Mutating a nanobody against ApaG

The target was protein ApaG from Alteromonadaceae: MDNVDVEVKIDIQVETGYLEQHSVEEEQQYAFYYSIRIENLSDMPLQILRRYWLITDGDGDTKEVEGEGVIGKQPRLGPNQHFEYTSSAVIPTEVGVMQGSYTLSDDQGQLYQAEIPAFRLAKPSALH

The starting nanobody, numbered sequentially rather than by an antibody scheme, was: EVQLVESGGGLVQAGGSLRLSCVASGISFRSFYIAWYRQPPGNERDWVATIMGDSTDYADSVKGRFTVSRDNAKNTLYLQMNSLEPEDTATYYCWDDSYDIWGQGTLVTVSS

Computed backbone of the complex, before any changes:
């Protein structure tokens, strides 16, 4: 298969933090930021078209988010270019996990998936 | 159910001002990341401005002319648009990143 020889290599790095002043703990609303750095390590330009998130809270309940772009943008990354952004999530528990994927397109309209490795959301006191 | 409702659109002459509102219902007022987008006639939806916590960010085409703000007591996000140009003609939408929901849009028409 000719498409198997074209490898899409995307590096994804994530940082997170608890947003105490944007949380309403009395109402079970725990807010976190996540900052993502996406780097295109492929030999071709790729455009980020869509995102998918699976968010699992501390009680094991899940929420899915799917939408166009990231922070309202569909960045086009040439080889070795990167894009960084910060966004947020609200969960009903002090800890949770996020994971997902990006849908990318090459200049010919072929679609690819880049997996986002799972990362933890945690209020600092919940890490004891 | 969670909804965003925009209002405040209308016809305005170039150089004028308009204030758009986006009222949130069915959600906690603690939404952290909310943005304004616009869709010019016959074109794709473009990002306009974002408010994330206490920070704001703007598209280059509107920087210095548009101001985004929020009033948590009224569950309302605002877009103050000054020095309007015909190129600002579009349907304006608000969007909440945390819930991934859009409003229905409000039409702004800027005549020269």
């Amino acid at each position: 298969m000719d498409n198997v020889d074209v490898e899409v290599k995307i590096d994804i790095q994530v940082e997170t933090g608890y947003l105490e002043q944007h949380s309403v703990e009395e109402e079970q609303q725990y807010a976190f930021y996540y900052s993502i750095r996406i780097e295109n390590l492929s030999d071709m330009p790729l455009q980020i078209l869509r995102r998918y998130w699976l968010i699992t809270d501390g009680d094991g309940d899940t929420k899915e988010v799917e939408g166009e772009g990231v922070i309202g943008k569909q960045p086009r990354l040439g080889p070795n270019q990167h894009f960084e952004y910060t966004s947020s999530a609200v969960i009903p528990t002090e800890v949770g996990v996020m994971q997902g994927s990006y849908t990318l397109s090459d200049d010919q309209g072929q679609l690819y998936q880049a997996e986002i490795p799972a990362f933890r959301l945690a209020k600092p006191s919940a890490l004891h | 159910e969670v909804q965003l409702v925009e209002s405040g659109g209308g016809l305005v002459q170039a150089g004028g001002s308009l204030r758009l509102s986006c009222v949130a219902s069915g959600i906690s007022f603690r939404s952290f990341y909310i943005a304004w987008y616009r869709q010019p006639p016959g074109n794709e939806r473009d990002w306009v401005a974002t408010i994330m916590g206490d920070s704001t960010d703007y598209a280059d085409s509107v920087k210095g002319r548009f101001t985004v703000s929020r009033d948590n007591a009224k569950n309302t996000l605002y877009l103050q648009m000054n020095s309007l140009e015909p190129e600002d003609t579009a349907t304006y939408y608000c969007w909440d990143d945390s819930y991934d929901i859009w409003g229905q849009g409000t039409l702004v028409t800027v005549s020269s």

All structures and changes in binding described here were computed, and none was checked by experiment.

The first mutant carried F32T in the nanobody's CDR1. The starting design, which served as the first template, could not be placed reliably on the target, so F32 had no assignable contacts. The mutant ranked worse and was dropped. Its placement was also uncertain, leaving no structural explanation.

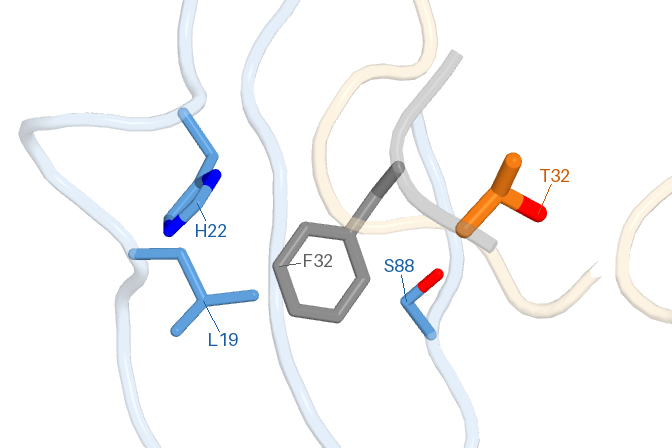
F32T is shown with target L19, H22 and S88, with the old side chain in gray, the new one in orange and target residues in blue. Throughout, dashed lines are the polar contacts of just the one model drawn; the description keeps to bonds found in a majority of the models.

S98L put a branched hydrophobic residue in place of a CDR3 serine whose partners were unknown. By the model, this mutant was less likely to bind than the template. No trustworthy complex emerged, so a lack of room for leucine was only a guess.

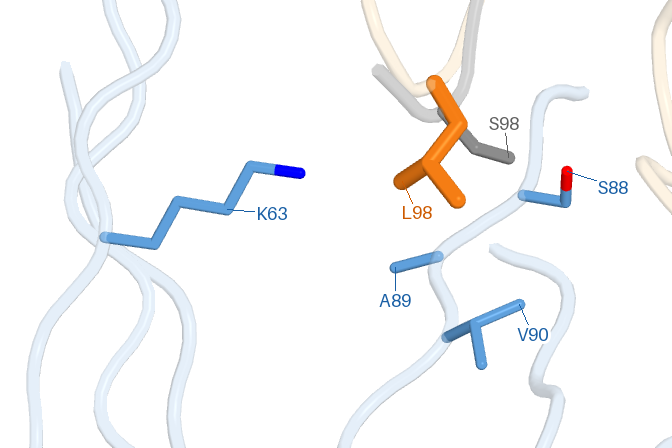
S98L is shown with target K63, S88, A89 and V90.

Next door, D97F exchanged an aspartate, also without defined contacts, for an aromatic ring. The replacement was predicted to impair binding. The nanobody still had no settled position, and the loss of polarity could not be separated from the gain in bulk.

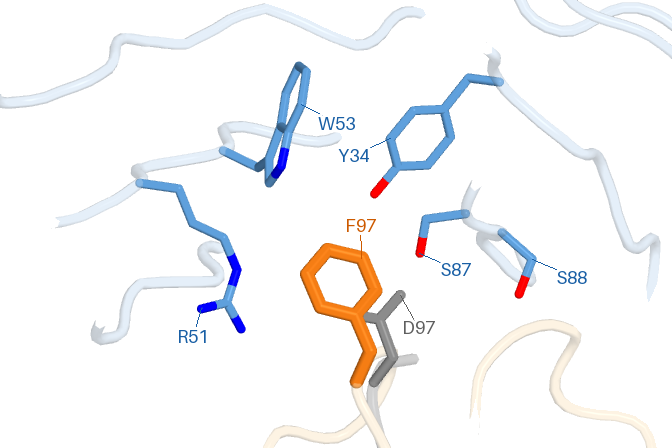
D97F is drawn with target Y34, R51, W53, S87 and S88.

D97V replaced the same aspartate with a much smaller hydrophobic residue than phenylalanine. It ranked below the template and gave no usable contacts. Since valine is close to aspartate in size, bulk alone seemed an incomplete explanation at this position.

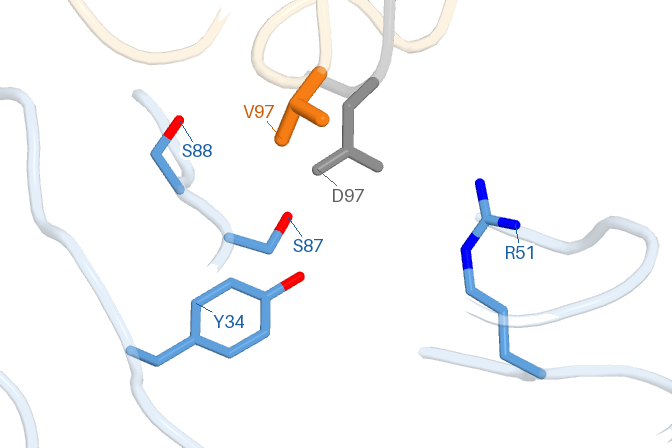
D97V appears with target Y34, R51, S87 and S88.

D97Y gave that position a ring bearing a hydroxyl. The model judged binding less likely than for the template, and the binding geometry stayed unresolved. A polar tip on a large ring apparently could not stand in for a short polar side chain.

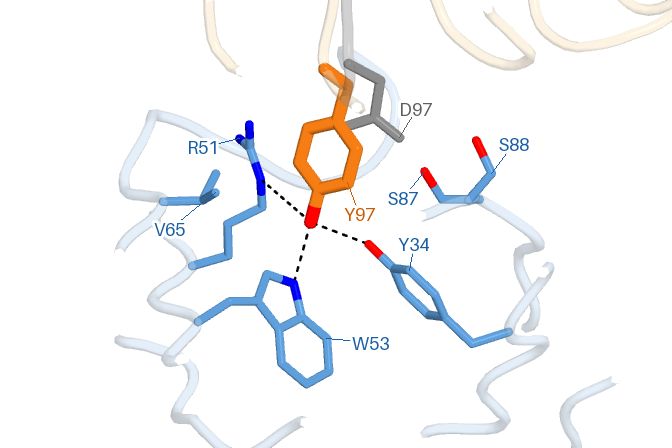
D97Y is shown with target Y34, R51, W53, V65, S87 and S88.

In CDR1, R30I swapped a long, positively charged residue with no established partners for a hydrophobic one. This mutant ranked worse, so the starting design remained the template. Neither complex was dependable enough to show why.

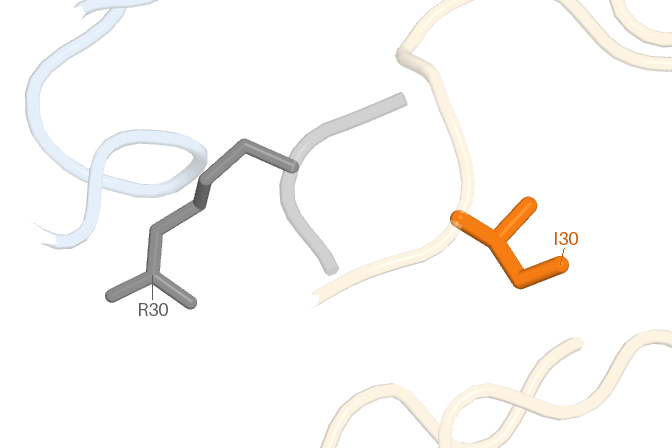
R30I is shown with the old binder laid onto the new pose and no target residue near enough to draw.

D97N kept the shape of the aspartate, whose contacts were still unknown, while removing its charge. Predicted binding was about unchanged, and the replacement was not kept. Contacts could now be read, however: N97 hydrogen bonded to the side chains of target S87 and S88 and to the S88 backbone. This suggested that shape and hydrogen bonding mattered more here than negative charge.

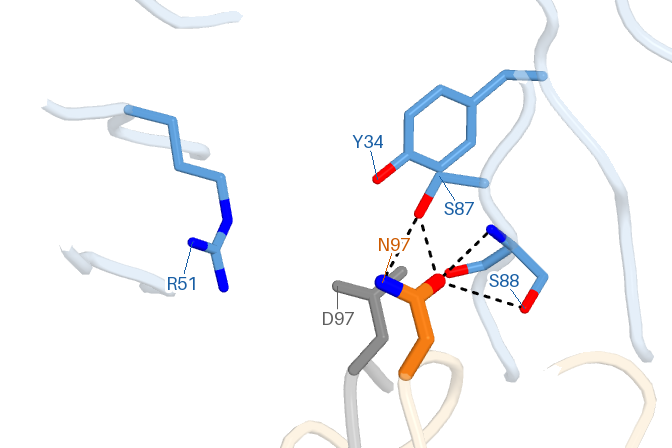
D97N is drawn with target Y34, R51, S87 and S88.

D100H replaced another CDR3 aspartate that had no defined partners. The mutant ranked better and became the template. The nanobody now had a readable interface, with H100 resting against target V65. A largely neutral ring probably suited this hydrophobic strand residue better than a carboxylate, which is costly to withdraw from water.

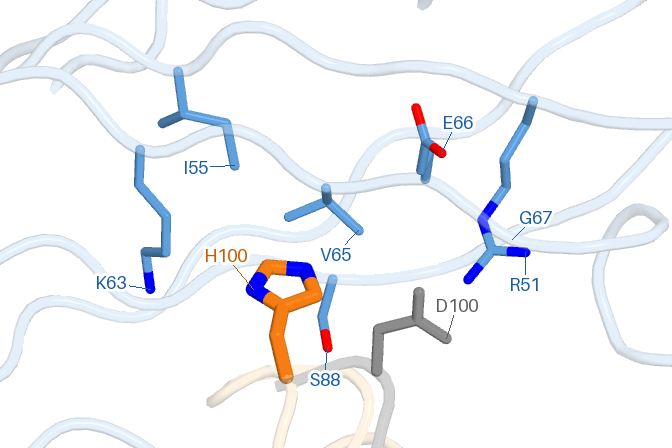
D100H appears with target residues including R51, I55, K63 and V65.

S98G removed a serine side chain that hydrogen bonded to target S88, at a position whose backbone paired with that of target V90. It was predicted to improve binding and was carried forward. G98 kept the V90 pairing and reached S88 through its own backbone. Nanobody D97 lost a salt bridge to target R51 but gained a hydrogen bond to the S88 backbone, while nanobody H100 gained packing against target K63. Glycine may have let the loop sit closer to the target strand, which would also fit the earlier result with leucine.

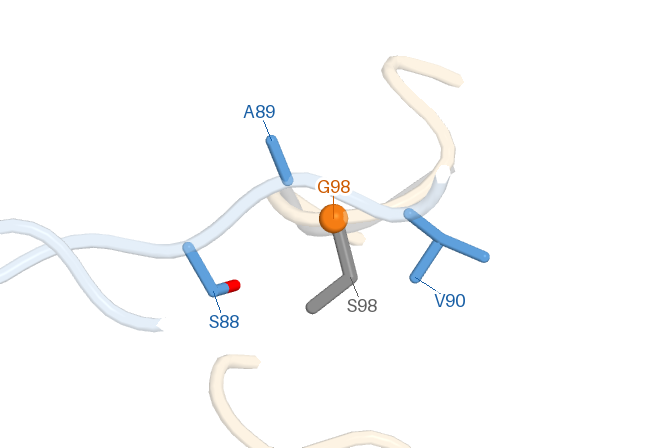
S98G is shown with target S88, A89 and V90.

F32L substituted leucine for the CDR1 ring that now lay against target L19, H22 and S88. The mutant ranked far worse than the template. L32 only grazed target T86, S87 and S88. Framework W47 also lost its packing against target K73, and nanobody G98 lost its hydrogen bond to S88. Together with the threonine result, this implied that a large, flat ring was needed to reach the L19 and H22 patch, and that hydrophobicity alone was insufficient.

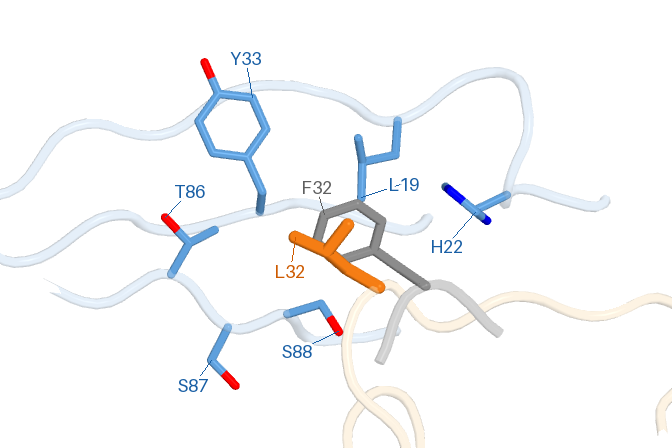
F32L is drawn with target L19, H22, Y33, T86, S87 and S88.

Y33F took the hydroxyl off the nanobody's neighboring tyrosine, which leaned on target I71. The ranking hardly moved, and the template kept its tyrosine. F33 still packed against I71 and also met target S87, so the ring seemed to be doing most of the work.

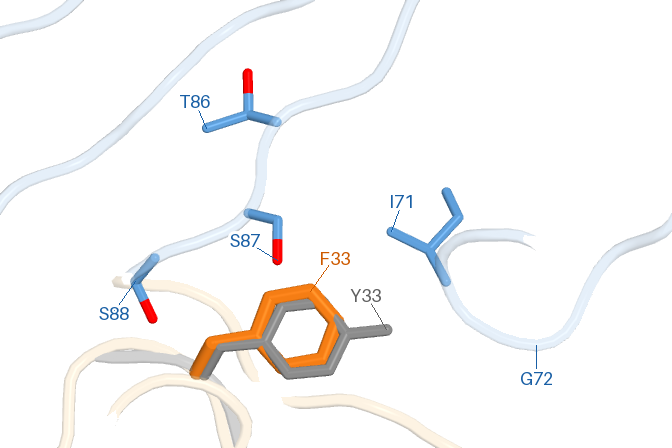
Nanobody Y33F appears with target I71, G72, T86, S87 and S88.

I27V shortened a CDR1 isoleucine that sat against target Q29. By the model, the mutant was about as likely to bind as the template, and it was not adopted. Valine maintained the Q29 contact, suggesting that the extra carbon of isoleucine contributed little.

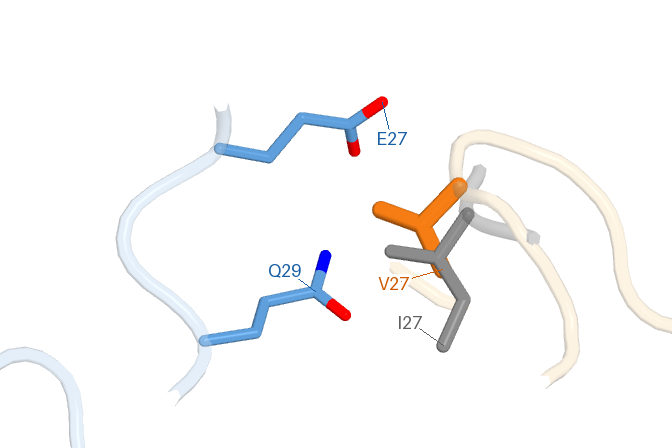
I27V is shown with target E27 and Q29.

Y99R changed a CDR3 tyrosine that hydrogen bonded to target Q29, packed against Q29 and V90, and bonded to target K63 through its backbone. The model favored the replacement, and this mutant became the template. R99 preserved the hydrogen bonds and the V90 contact, though it no longer packed against Q29. Nanobody D97 gained a hydrogen bond to the side chain of target S88, while nanobody F32 lost contact with that serine. Arginine's flexible stem and polar tip may have done the tyrosine's job while letting CDR3 settle more favorably.

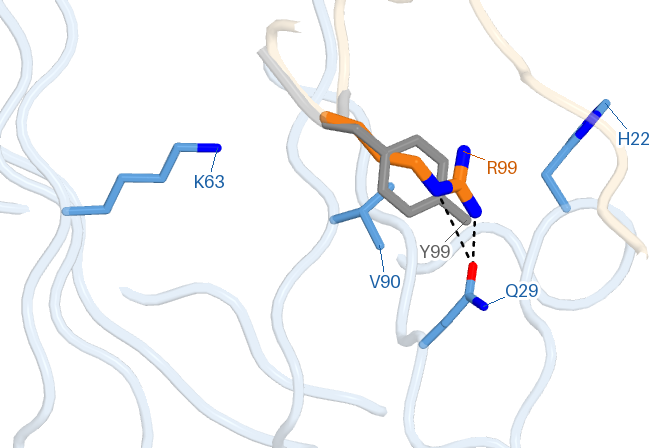
Y99R is drawn with target H22, Q29, K63 and V90.

D97S shortened the aspartate, which in this template hydrogen bonded to target S87 and to both the side chain and backbone of S88. Predicted binding was severely impaired, and the mutant was discarded. The nanobody could no longer be positioned with confidence. Serine is polar, but it was probably too short, and too limited in its bonding, to replace a forked carboxylate.

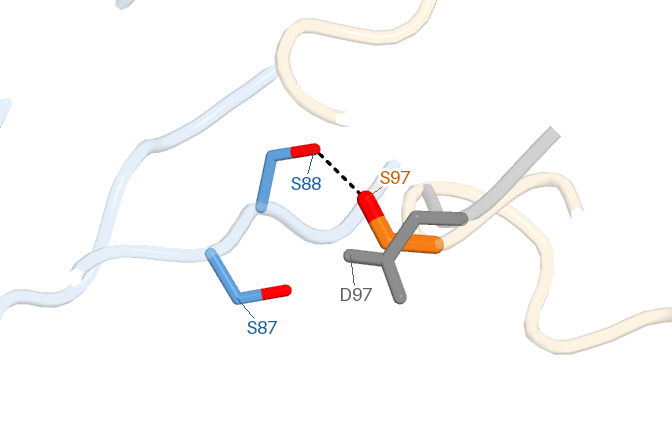
D97S appears with target S87 and S88.

D97H put a polar ring in place of the same aspartate and its bonds to target S87 and S88. This mutant ranked far below the template. H97 made only glancing contact with target R51, S87 and S88. Framework Y37 came away from target G72, although nanobody F32 regained S88. Of all the replacements at position 97, only asparagine had held level, which pointed to a need for hydrogen bonding groups with aspartate's particular reach and shape.

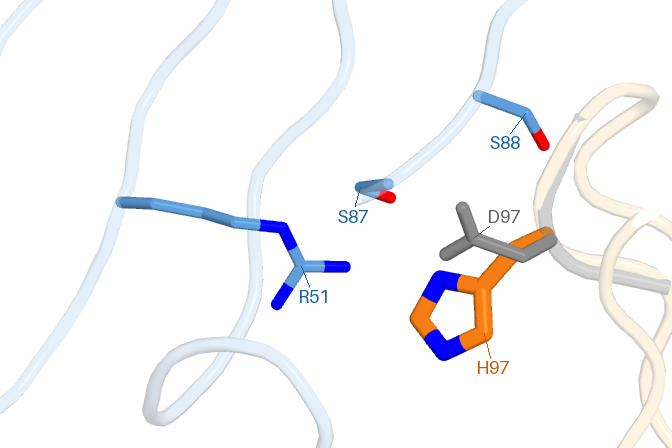
D97H is shown with target R51, S87 and S88.

I27H introduced a polar ring where isoleucine touched target Q29. It made no appreciable difference to predicted binding, so isoleucine stayed. H27 instead packed against target E27 and hydrogen bonded to it. Trading one partner in this target loop for another apparently brought no net gain, consistent with the tolerance seen for valine.

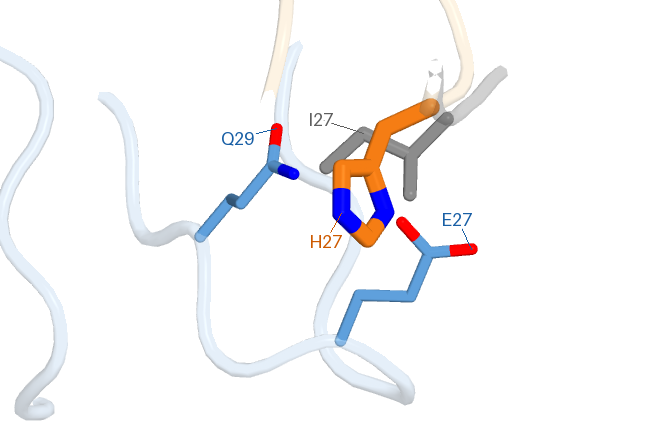
I27H is drawn with target E27 and Q29.

In CDR2, M52N replaced a methionine lying against target T86 with a shorter amide. The mutant was much less likely to bind, by the model, and was set aside. N52 hydrogen bonded to the T86 backbone, nanobody F32 gained packing against target T86 and S88, and nanobody D97 formed a salt bridge with target R51. However, D97 lost its bonds to S88, and framework Y37 lost target G72. The methionine may have held the nanobody in an orientation that supported those contacts, and the new ones seemed a poor exchange.

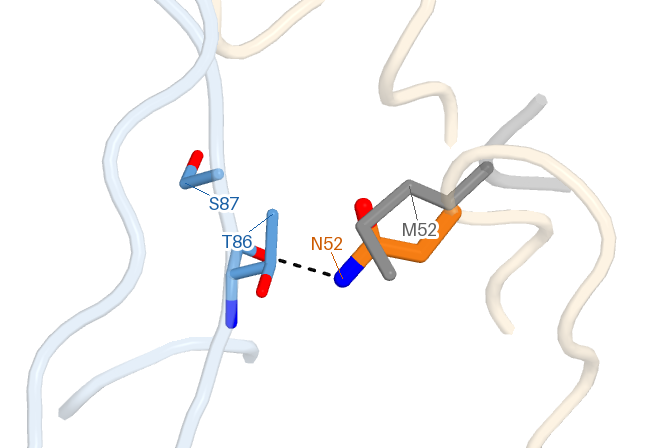
M52N appears with target T86 and S87.

F29Y added a hydroxyl to a CDR1 phenylalanine that had no consistent contact with the target. The mutant ranked better and took over as the template. Y29 only brushed target V24, so the contacts did not explain the improvement.

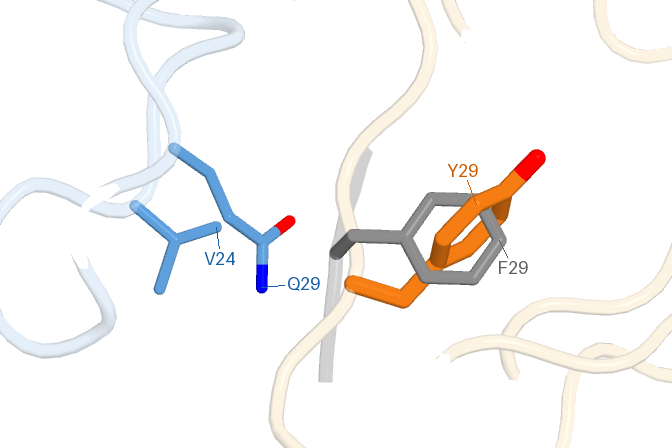
F29Y is shown with target V24 and Q29.

S28H enlarged a CDR1 serine that rested on target V24 and hydrogen bonded to target Q29 through its backbone. It ranked about level with the template and was not retained. H28 packed against target V24 and E27, but the bond to Q29 was gone. The gain and the loss may have roughly cancelled.

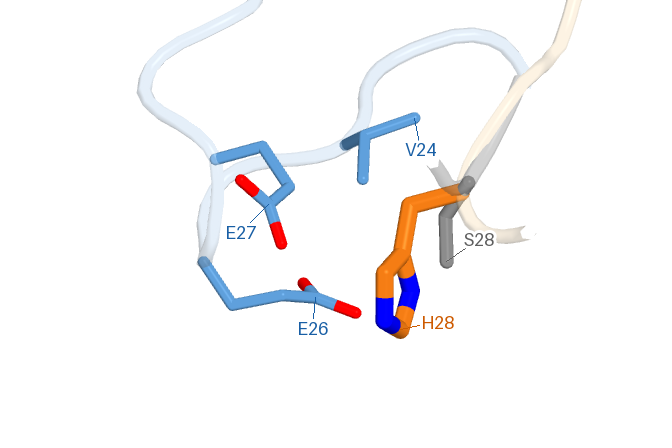
S28H is drawn with target V24, E26 and E27.

The best design overall combined F29Y, S98G, Y99R and D100H. It ranked far better than the starting nanobody and had a confidently predicted interface. Its sequence was: EVQLVESGGGLVQAGGSLRLSCVASGISYRSFYIAWYRQPPGNERDWVATIMGDSTDYADSVKGRFTVSRDNAKNTLYLQMNSLEPEDTATYYCWDDGRHIWGQGTLVTVSS

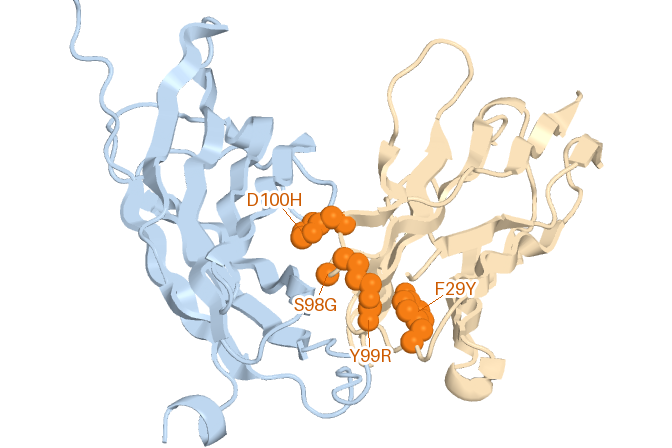
The whole final complex is shown with the target in pale blue, the nanobody in pale orange and the side chains that differ from the start as orange spheres.

The predictions favored a binder whose CDR3 lay closely along the target strand from S87 to V90. That meant aspartate at binder position 97 to hydrogen bond with target S87 and S88, with asparagine comparable in the starting design, and glycine at 98, its backbone paired with target V90. Arginine was preferred to tyrosine at 99, reaching target Q29 and V90, and histidine to aspartate at 100, against target K63 and V65.

Outside CDR3, the model favored phenylalanine at 32 against target L19 and H22, and methionine's long hydrophobic chain at 52 against target T86. Either tyrosine or phenylalanine served at 33, beside target I71. Arginine was preferred to isoleucine at 30, where it ended up against target H22 and V24 and bonded to the target S23 backbone. Tyrosine was favored at 29 for unclear reasons, while 27 and 28 tolerated the replacements tried. Binder Y37, W47 and D57 engaged the target loop at G72 and K73, and binder E44 sat near the like charge of target E68, but none of these was varied.

The predictions argued against hydrophobic, bulky or shortened side chains at 97, leucine at 98, smaller nonaromatic residues at 32, and a short polar residue at 52. They also gave no reason to pursue a salt bridge with target R51 at the expense of the hydrogen bonds to target S88.